# Shaping a nanobody against a Streptomyces crystallin domain

The target is a beta/gamma crystallin domain-containing protein from Streptomyces, and the sequence used here may be just one domain of it.

Target sequence: MTSAALLTSLSLGATSASAINGVDCGPAEFLKLQVHDGAWGFEWCFANAGEYPFATILWATKIETGNNRVQWFGDGRWQPAQPIEKWTTFTWPNYPGGVRIDRIRIL

The binder is a nanobody (VHH), numbered sequentially along its chain, with no antibody scheme applied.

Starting nanobody: QVQLVESGGGLVRTGGSLRLSCAASGSISTMKYFKWYRQAPGLQREWIATIAGRVEPLYASSVEGRFTGSRENEETVYLYLNNLEPEDTAVYYCEVRVLSLERSYWGQGTQVTVSS

Backbone model:
Amino acid sequence: MTSAALLTSLSLGATSASAINGVDCGPAEFLKLQVHDGAWGFEWCFANAGEYPFATILWATKIETGNNRVQWFGDGRWQPAQPIEKWTTFTWPNYPGGVRIDRIRIL
Amino acid sequence: QVQLVESGGGLVRTGGSLRLSCAASGSISTMKYFKWYRQAPGLQREWIATIAGRVEPLYASSVEGRFTGSRENEETVYLYLNNLEPEDTAVYYCEVRVLSLERSYWGQGTQVTVSS
Repeated sequence: MTSAALLTSLSLGATSASAINGVDCGPAEFLKLQVHDGAWGFEWCFANAGEYPFATILWATKIETGNNRVQWFGDGRWQPAQPIEKWTTFTWPNYPGGVRIDRIRIL
Repeated sequence: QVQLVESGGGLVRTGGSLRLSCAASGSISTMKYFKWYRQAPGLQREWIATIAGRVEPLYASSVEGRFTGSRENEETVYLYLNNLEPEDTAVYYCEVRVLSLERSYWGQGTQVTVSS
């Protein structure tokens, strides 16, 4: 057991298992979502490739991709068709309350 | 102005359970959510859970399946620690983040000690 294995997510390196997981929002390299459920706003952060389904209706107001390429699932499709690139802040200026988000994907 | 009080820590044996609570007081807006962290001696503080709104909490991989967060009301959240192991020994901290103010408030922590 080594600190490097605990820090690098090497538990995910060799296989294509769904491995997306929640992480603290401090480090800038992680995917950060700013979301709300209509009454409560919060930030959720994720690392590692995979899909994360949300169990309730959420609205996304900002995606900060960090070191990840990202899509969201809303309106019955994964979008955008060309994933949001690494180190990108993505917002919806015409939708200040955000857009429906049912899942998030790191590629 | 904002005060946080964690409680519920104690000494338990391996395999035991505890319920931690975090109660926030003061005039805090509705745009707030709670995080749990822990810090063992000599180690960096580790995020373990985020509890927000009416959605399922988000957990760190190290505790998923063993720890469960819940929200009692706008001011109070719980963290249920199950199947505790000696490696879970740490001071557990609560943070309240007020997203609209981009501010965080911290409690003093509560000690959890898990014996063999």

The target's site centres on a strand running from Trp40 to Phe46, rich in aromatic side chains. Asp37 and Tyr52 lie in strands too, while loops contribute Asn21 to Cys25, Ala39, and Ala55 to Leu58.

Every structure and outcome here is computed, so statements about binding describe a predicted interface that no experiment has checked. Each mutant adds its swaps, always in the binder, to the current lead, the best design so far, and is compared with it.

## CDR1 and CDR2 along the aromatic strand

The first mutant combines p.Met31Asn and p.Lys32Ile in CDR1, and predicted binding is stronger. Met31 only grazes the target's Ala39, Trp40 and Gly41, and Asn31 has no lasting contact. Position 32 brushes Trp40 as either residue. The binder's Tyr33 and Arg97 even lose their polar links to the target's Glu43, so the contacts do not explain the gain. Both swaps enter the current lead.

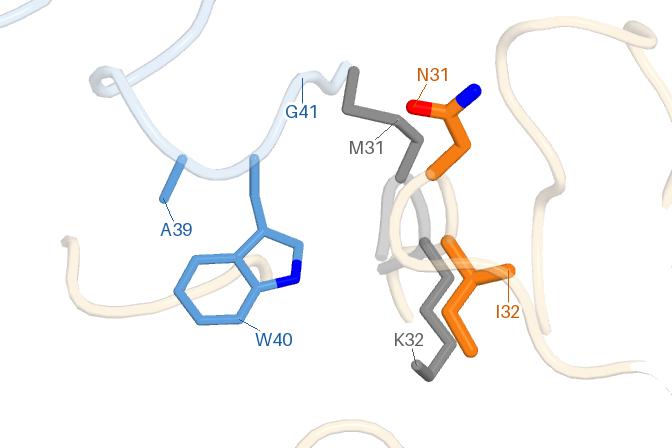
The swaps p.Met31Asn and p.Lys32Ile near the target's Ala39, Trp40 and Gly41, with old side chains gray, new ones orange and target residues blue. Dashes in these pictures mark polar contacts in a single prediction; the description keeps to bonds found in a majority of the models.

With p.Tyr33Arg in CDR1 and p.Val55Arg in CDR2, the modelled interaction gets much weaker. In the lead, Tyr33 rests on the target's Phe42, and Val55 nestles among the target's Asp37, Phe42, Trp44 and Thr56. The mutant cannot be placed reliably. A long, charged arginine may fit poorly in valine's compact niche, although the two swaps cannot be separated here.

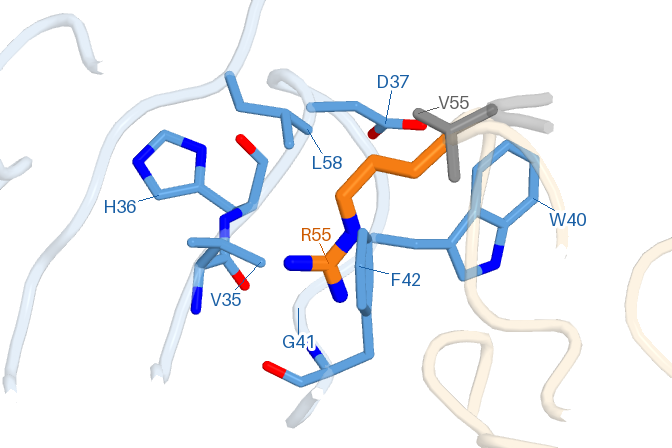
The swap p.Val55Arg, overlaid on the lead's pose, with the target's Asp37, Trp40, Phe42 and Leu58.

Pairing p.Tyr33Leu with p.Val55Gly gives a large predicted loss. No dependable binding arrangement emerges. Both replaced residues touch the target's Phe42, and glycine has no side chain at all, so the pair plausibly leaves that ring and neighbouring Trp44 poorly covered.

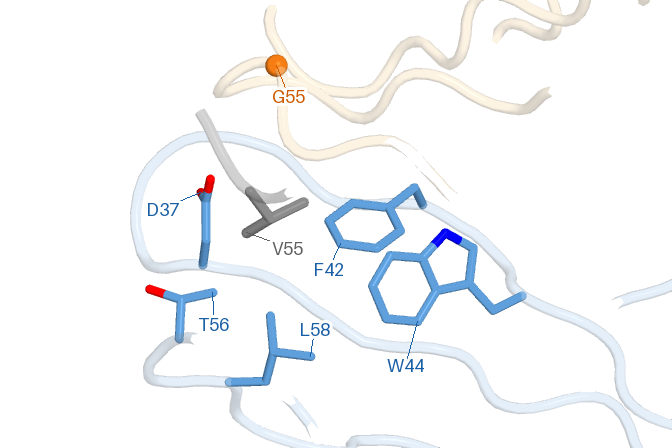
The swap p.Val55Gly, superimposed on the lead's pose, among the target's Asp37, Phe42, Trp44 and Thr56.

Next come p.Val55Leu and, in CDR3, p.Leu99Trp, and predicted binding is far weaker. Leu99 lies against the target's Gly41 and Glu43 in the lead, but the mutant's placement is uncertain. Both swaps keep hydrophobic character while adding bulk, which suggests crowding at one position or both.

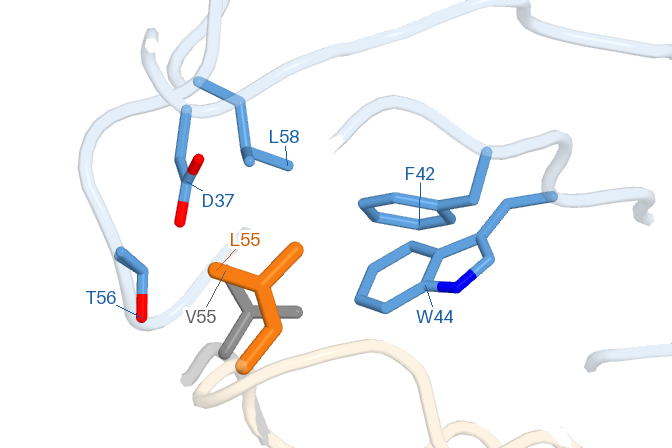
The swap p.Val55Leu beside the target's Asp37, Phe42, Trp44 and Thr56.

The mutant carrying p.Tyr33Asp and p.Ala52Met shows a predicted loss. Asp33 still touches the target's Phe42 and adds a hydrogen bond to the backbone of Glu43. Met52, in CDR2, extends alanine's contact with Phe42 to Trp44. Yet the binder's Thr50, Val55 and Leu58 lose their respective contacts with the target's Trp44, Thr56 and Phe46. Local additions seem to come at the expense of the surrounding fit.

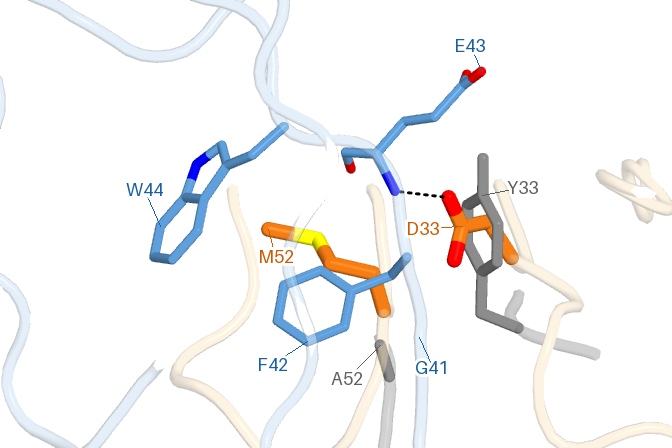
The swaps p.Tyr33Asp and p.Ala52Met along the target's Gly41, Phe42, Glu43 and Trp44.

When p.Tyr33Asp is joined by p.Leu58Ser in CDR2, the modelled interaction gets much weaker. The binder's Leu58 normally sits in a hydrophobic patch formed by the target's Gly22, Trp44, Phe46 and Tyr52. Small, polar serine could hardly fill it. Asp33 kept a defined pose in the previous mutant and this one has none, which casts suspicion on Ser58.

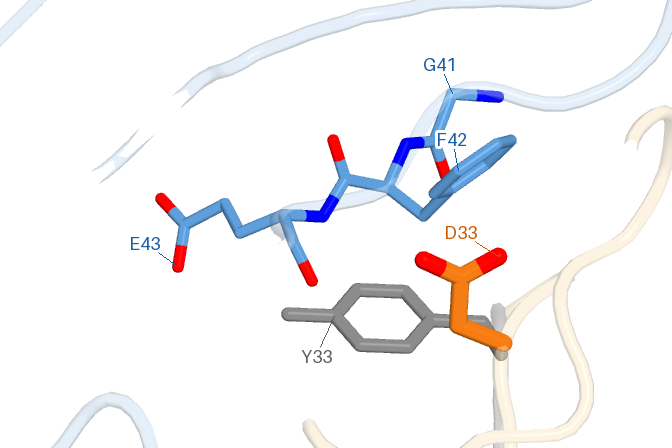
The swap p.Tyr33Asp, laid onto the lead's pose, by the target's Gly41, Phe42 and Glu43.

Combining p.Tyr33Asp with p.Arg54Gln in CDR2 also brings a large predicted loss. Asp33 again meets the target's Phe42 and the Glu43 backbone. Arg54 skims the target's Asp37 and Trp40, Gln54 skims only Asp37, and the binder's Leu99 leaves Gly41. These changes look too modest for the result. One possibility is that adding negative charge while removing positive charge suits this acidic stretch badly.

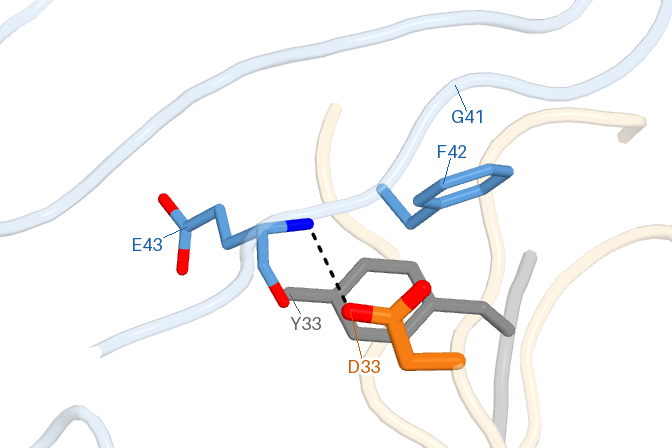
The swap p.Tyr33Asp facing the target's Gly41, Phe42 and Glu43.

## CDR2 from Trp40 to the Trp44 patch

The CDR2 swaps p.Arg54Pro and p.Tyr59Glu leave predicted binding about the same. Pro54 leans on the target's Trp40, which arginine only brushes, while Glu59 gives up tyrosine's faint contact with Gly22. Neither original side chain appears essential, though opposing effects could cancel. The current lead stays.

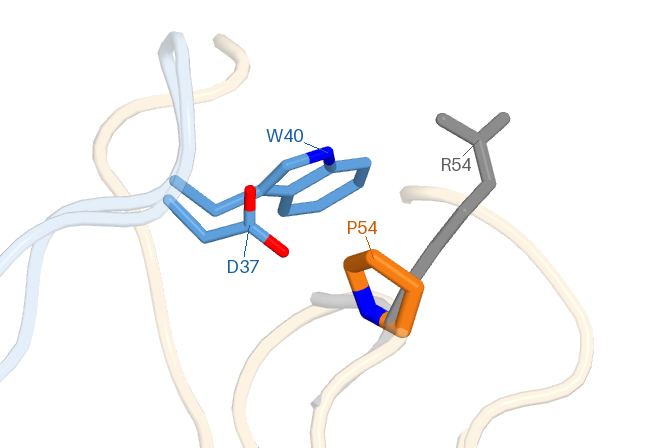
The swap p.Arg54Pro next to the target's Asp37 and Trp40.

Predicted binding is much weaker with p.Arg54Tyr and p.Leu58Ile. Tyr54 settles against the target's Trp40, and the binder's Tyr33 regains its hydrogen bond to Glu43. However, Ile58 keeps the target's Gly22 and Trp44 while losing Phe46 and Tyr52, and the binder's Thr50 slips off Trp44. Isoleucine branches closer to the backbone than leucine, so it may lack the shape to reach across this patch.

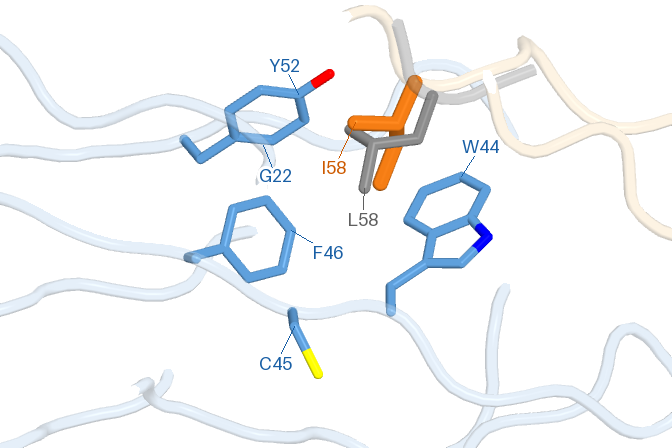
The swap p.Leu58Ile with the target's Gly22, Trp44, Phe46 and Tyr52.

For p.Ala52Pro with p.Val55Asp, the modelled interaction gets weaker. Pro52 touches the target's Phe42 and Trp44. Asp55 retains Trp44 and hydrogen-bonds to the target's Ala55 backbone and to Thr56, but abandons Asp37 and Phe42. The binder's Asn31 and Tyr33 gain hydrogen bonds to the strand, while Thr50 loses Trp44. The extra polar links may not repay the lost packing and the cost of stripping water from a carboxylate.

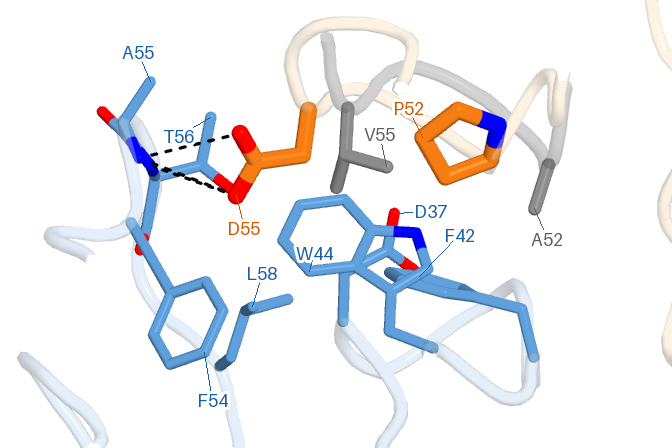
The swaps p.Val55Asp and p.Ala52Pro near the target's Phe42, Trp44, Ala55 and Thr56.

A mutant with p.Ile32Val and p.Leu58Thr suffers a large predicted loss. Its position on the target is unresolved. Ile32 only grazes the target's Trp40, so the likelier cause is exchanging the well-seated Leu58 for short, polar threonine, in keeping with the serine and isoleucine mutants.

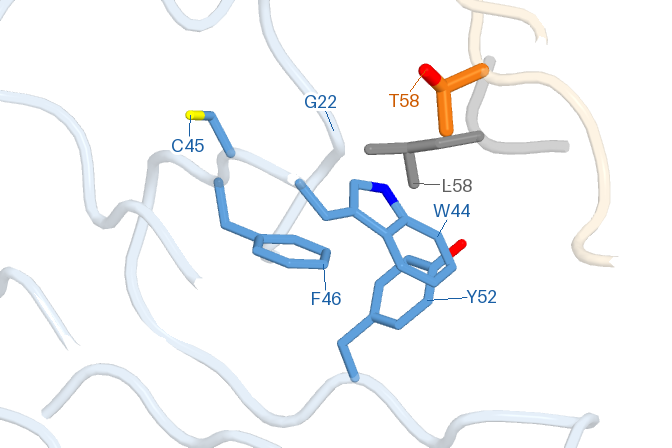
The swap p.Leu58Thr beside the target's Gly22, Trp44, Phe46 and Tyr52.

## The binder's loops and the acidic residues

Introducing p.Asn31Arg and p.Tyr33Arg makes predicted binding stronger. Neither arginine holds a persistent contact, so tyrosine's contact with the target's Phe42 disappears, and the binder's Leu99 also leaves Gly41 and Glu43. The contacts offer no explanation, though longer-range attraction to the acidic site is conceivable. This becomes the current lead. Since Arg33 is tolerated here, Arg55 looks the likelier problem in their earlier pairing.

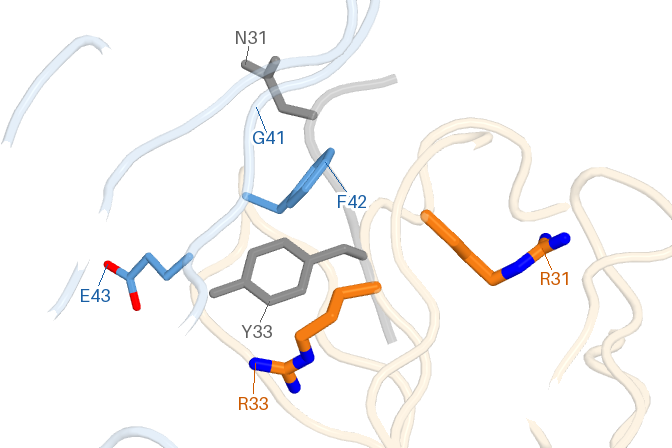
The swaps p.Tyr33Arg and p.Asn31Arg near the target's Gly41, Phe42 and Glu43.

With p.Lys35Ser in CDR1 and p.Val55Ile, the modelled interaction gets far weaker. No trustworthy pose remains. Serine cannot replace the salt bridge from Lys35 to the target's Asp24, and isoleucine adds a carbon where Val55 already meets the target's Asp37, Phe42, Trp44, Thr56 and Leu58. Either change could be responsible.

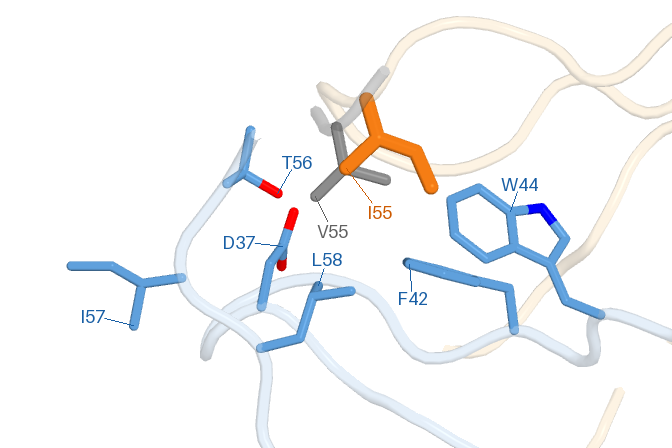
The swap p.Val55Ile among the target's Asp37, Phe42, Trp44, Thr56 and Leu58.

The pair p.Arg33Asn and p.Leu99Ser yields a predicted gain. Where Arg33 has no stable partner, Asn33 hydrogen-bonds to the target's Trp40 and the backbone of Gly41. A short, neutral amide seems well suited to the strand's polar groups. Position 99 makes no lasting contact before or after, but its share of the gain is unknown. Both swaps are carried forward.

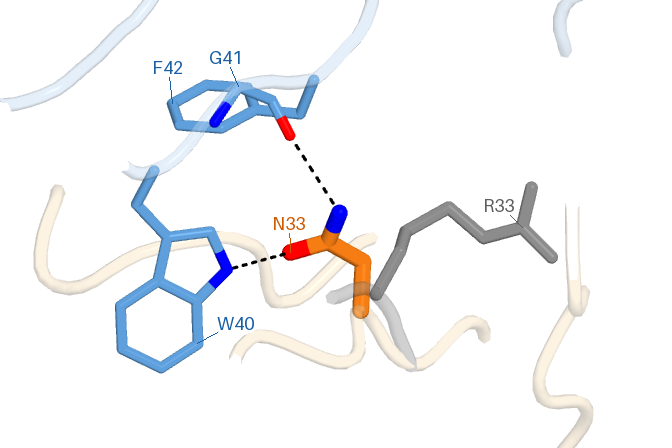
The swap p.Arg33Asn with the target's Trp40, Gly41 and Phe42.

## Around Asp37, Trp40 and Trp44

Predicted binding is essentially unchanged by p.Arg54Asn and p.Tyr59Arg. In the current lead, Arg54 lies against the target's Trp40 and bonds to Asp37 through its own backbone. Asn54 loses the former contact but keeps the hydrogen bond, which needs no particular side chain. Position 59 just skims the target's Gly22 either way. Neither swap is kept.

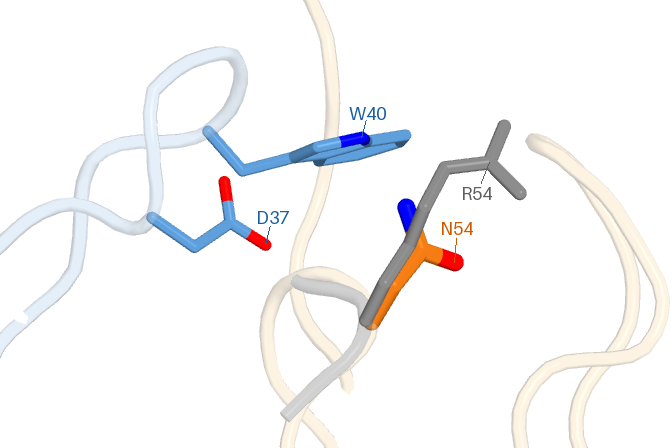
The swap p.Arg54Asn beside the target's Asp37 and Trp40.

Making p.Arg31Lys together with p.Gly53Glu in CDR2 causes a large predicted loss. By now Arg31 rests on the target's Ala39 and Trp40, with a backbone hydrogen bond to Trp40, and Gly53 sits at the fringe of Asp37, Trp40 and Phe42. The mutant has no reliable placement. Lysine preserves the charge, whereas glutamate adds bulk and negative charge near Asp37, making it the more plausible cause.

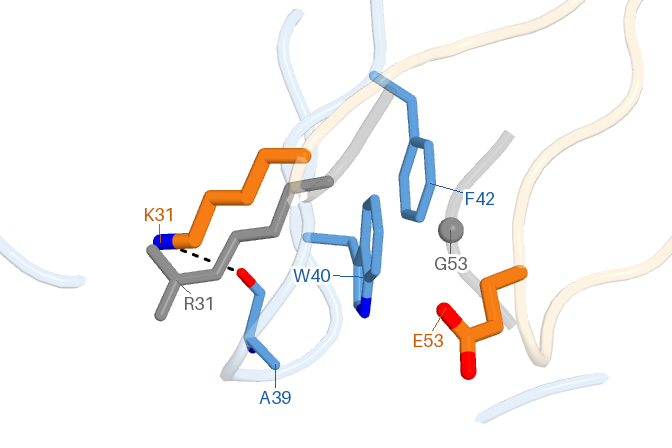
The swaps p.Arg31Lys and p.Gly53Glu near the target's Ala39, Trp40 and Phe42.

With two CDR2 swaps, p.Thr50His and p.Arg54His, the modelled interaction gets stronger. His50 keeps threonine's contact with the target's Trp44 and adds a hydrogen bond to the Glu43 backbone. His54 preserves arginine's contacts with Asp37 and Trp40. The new bond is the visible difference, and histidine's ring suits both packing and hydrogen bonding, but neither swap is tested alone. Both join the current lead.

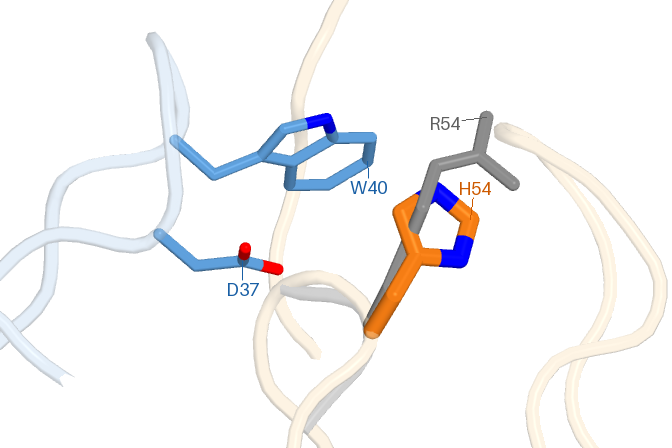
The swap p.Arg54His alongside the target's Asp37 and Trp40.

The combination of p.Ile32Arg and p.Gly53Val makes predicted binding much weaker. The replaced residues touch the target only lightly, both near Trp40, yet the mutant finds no convincing pose. Both replacements of Gly53 have now accompanied large predicted losses, so the loop may need glycine's small size or backbone freedom. Arg32 could also contribute.

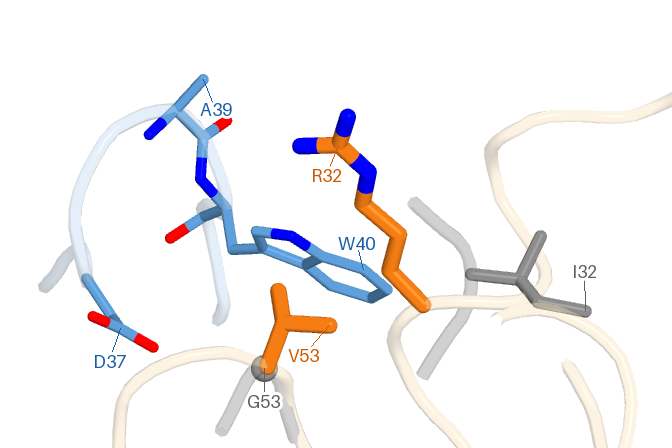
The swaps p.Gly53Val and p.Ile32Arg, overlaid on the lead's pose, near the target's Asp37, Ala39 and Trp40.

Placing tyrosines through p.Ile32Tyr and p.Leu58Tyr results in a predicted loss. Position 32 still only brushes the target's Trp40. Tyr58 keeps Gly22 and Trp44 and hydrogen-bonds to the backbones of Val23 and Cys45, but loses Phe46 and Tyr52. The binder's Asn33 gains contact with Phe42, while its Lys35 and Tyr37 both let go of the target's Asp24. The larger ring may be nudging that end of the interface apart.

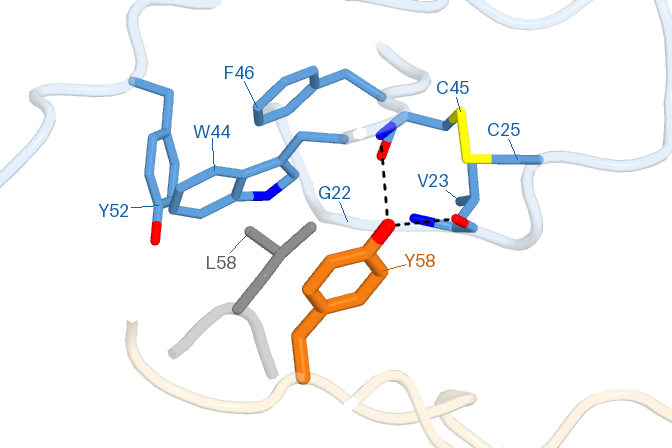
The swap p.Leu58Tyr with the target's Gly22, Val23, Trp44, Cys45, Phe46 and Tyr52.

## What this target wants from a binder

The best design is the mutant that introduced the two histidines. Relative to the start it carries p.Met31Arg, p.Lys32Ile, p.Tyr33Asn, p.Thr50His, p.Arg54His and p.Leu99Ser. Its predicted binding is far stronger, and its interface is modelled with confidence.

Final nanobody: QVQLVESGGGLVRTGGSLRLSCAASGSISTRINFKWYRQAPGLQREWIAHIAGHVEPLYASSVEGRFTGSRENEETVYLYLNNLEPEDTAVYYCEVRVSSLERSYWGQGTQVTVSS

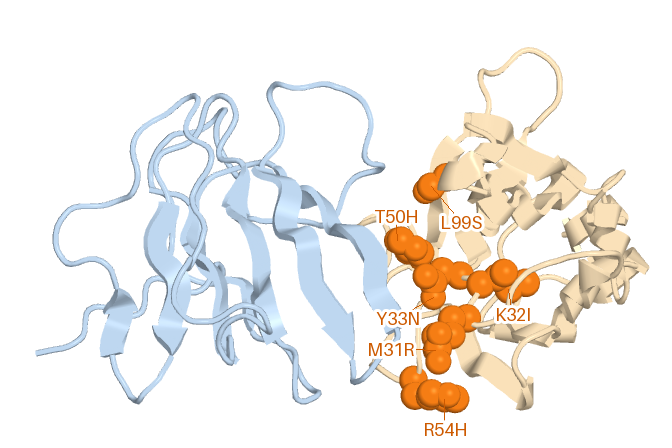
The whole final complex, with the target pale blue, the binder pale orange and side chains that differ from the start as orange spheres.

The predictions favor a closely fitted, hydrophobic CDR2. The binder's Leu58 spans the target's Gly22, Trp44, Phe46 and Tyr52, Val55 fits between Phe42 and Trp44, and small Ala52 lies against Phe42, with Gly53 beside it. Every mutant altering one of these binder positions shows a predicted loss, although each also carries a second swap.

Around this core, the models favor neutral polar side chains that reach the strand's backbone: the binder's Asn33 to Gly41, and its His50 to Glu43. The target's Trp40 is surrounded by the binder's Arg31, Asn33, His54 and framework residues Arg71 and Glu74. At the other end, the target's Asp24 is held by the binder's positively charged Lys35, hydrogen-bonding Tyr37 and aromatic Trp47. Binder positions 54 and 59 appear more forgiving, and position 99 need not be large.

The predictions argue against resizing or reshaping the binder's Val55 and Leu58, adding a side chain at 53, placing aspartate at 33 or 55, or giving up the links to the target's Asp24. Above all, they favor new hydrogen bonds that leave the existing packing against the aromatic residues intact.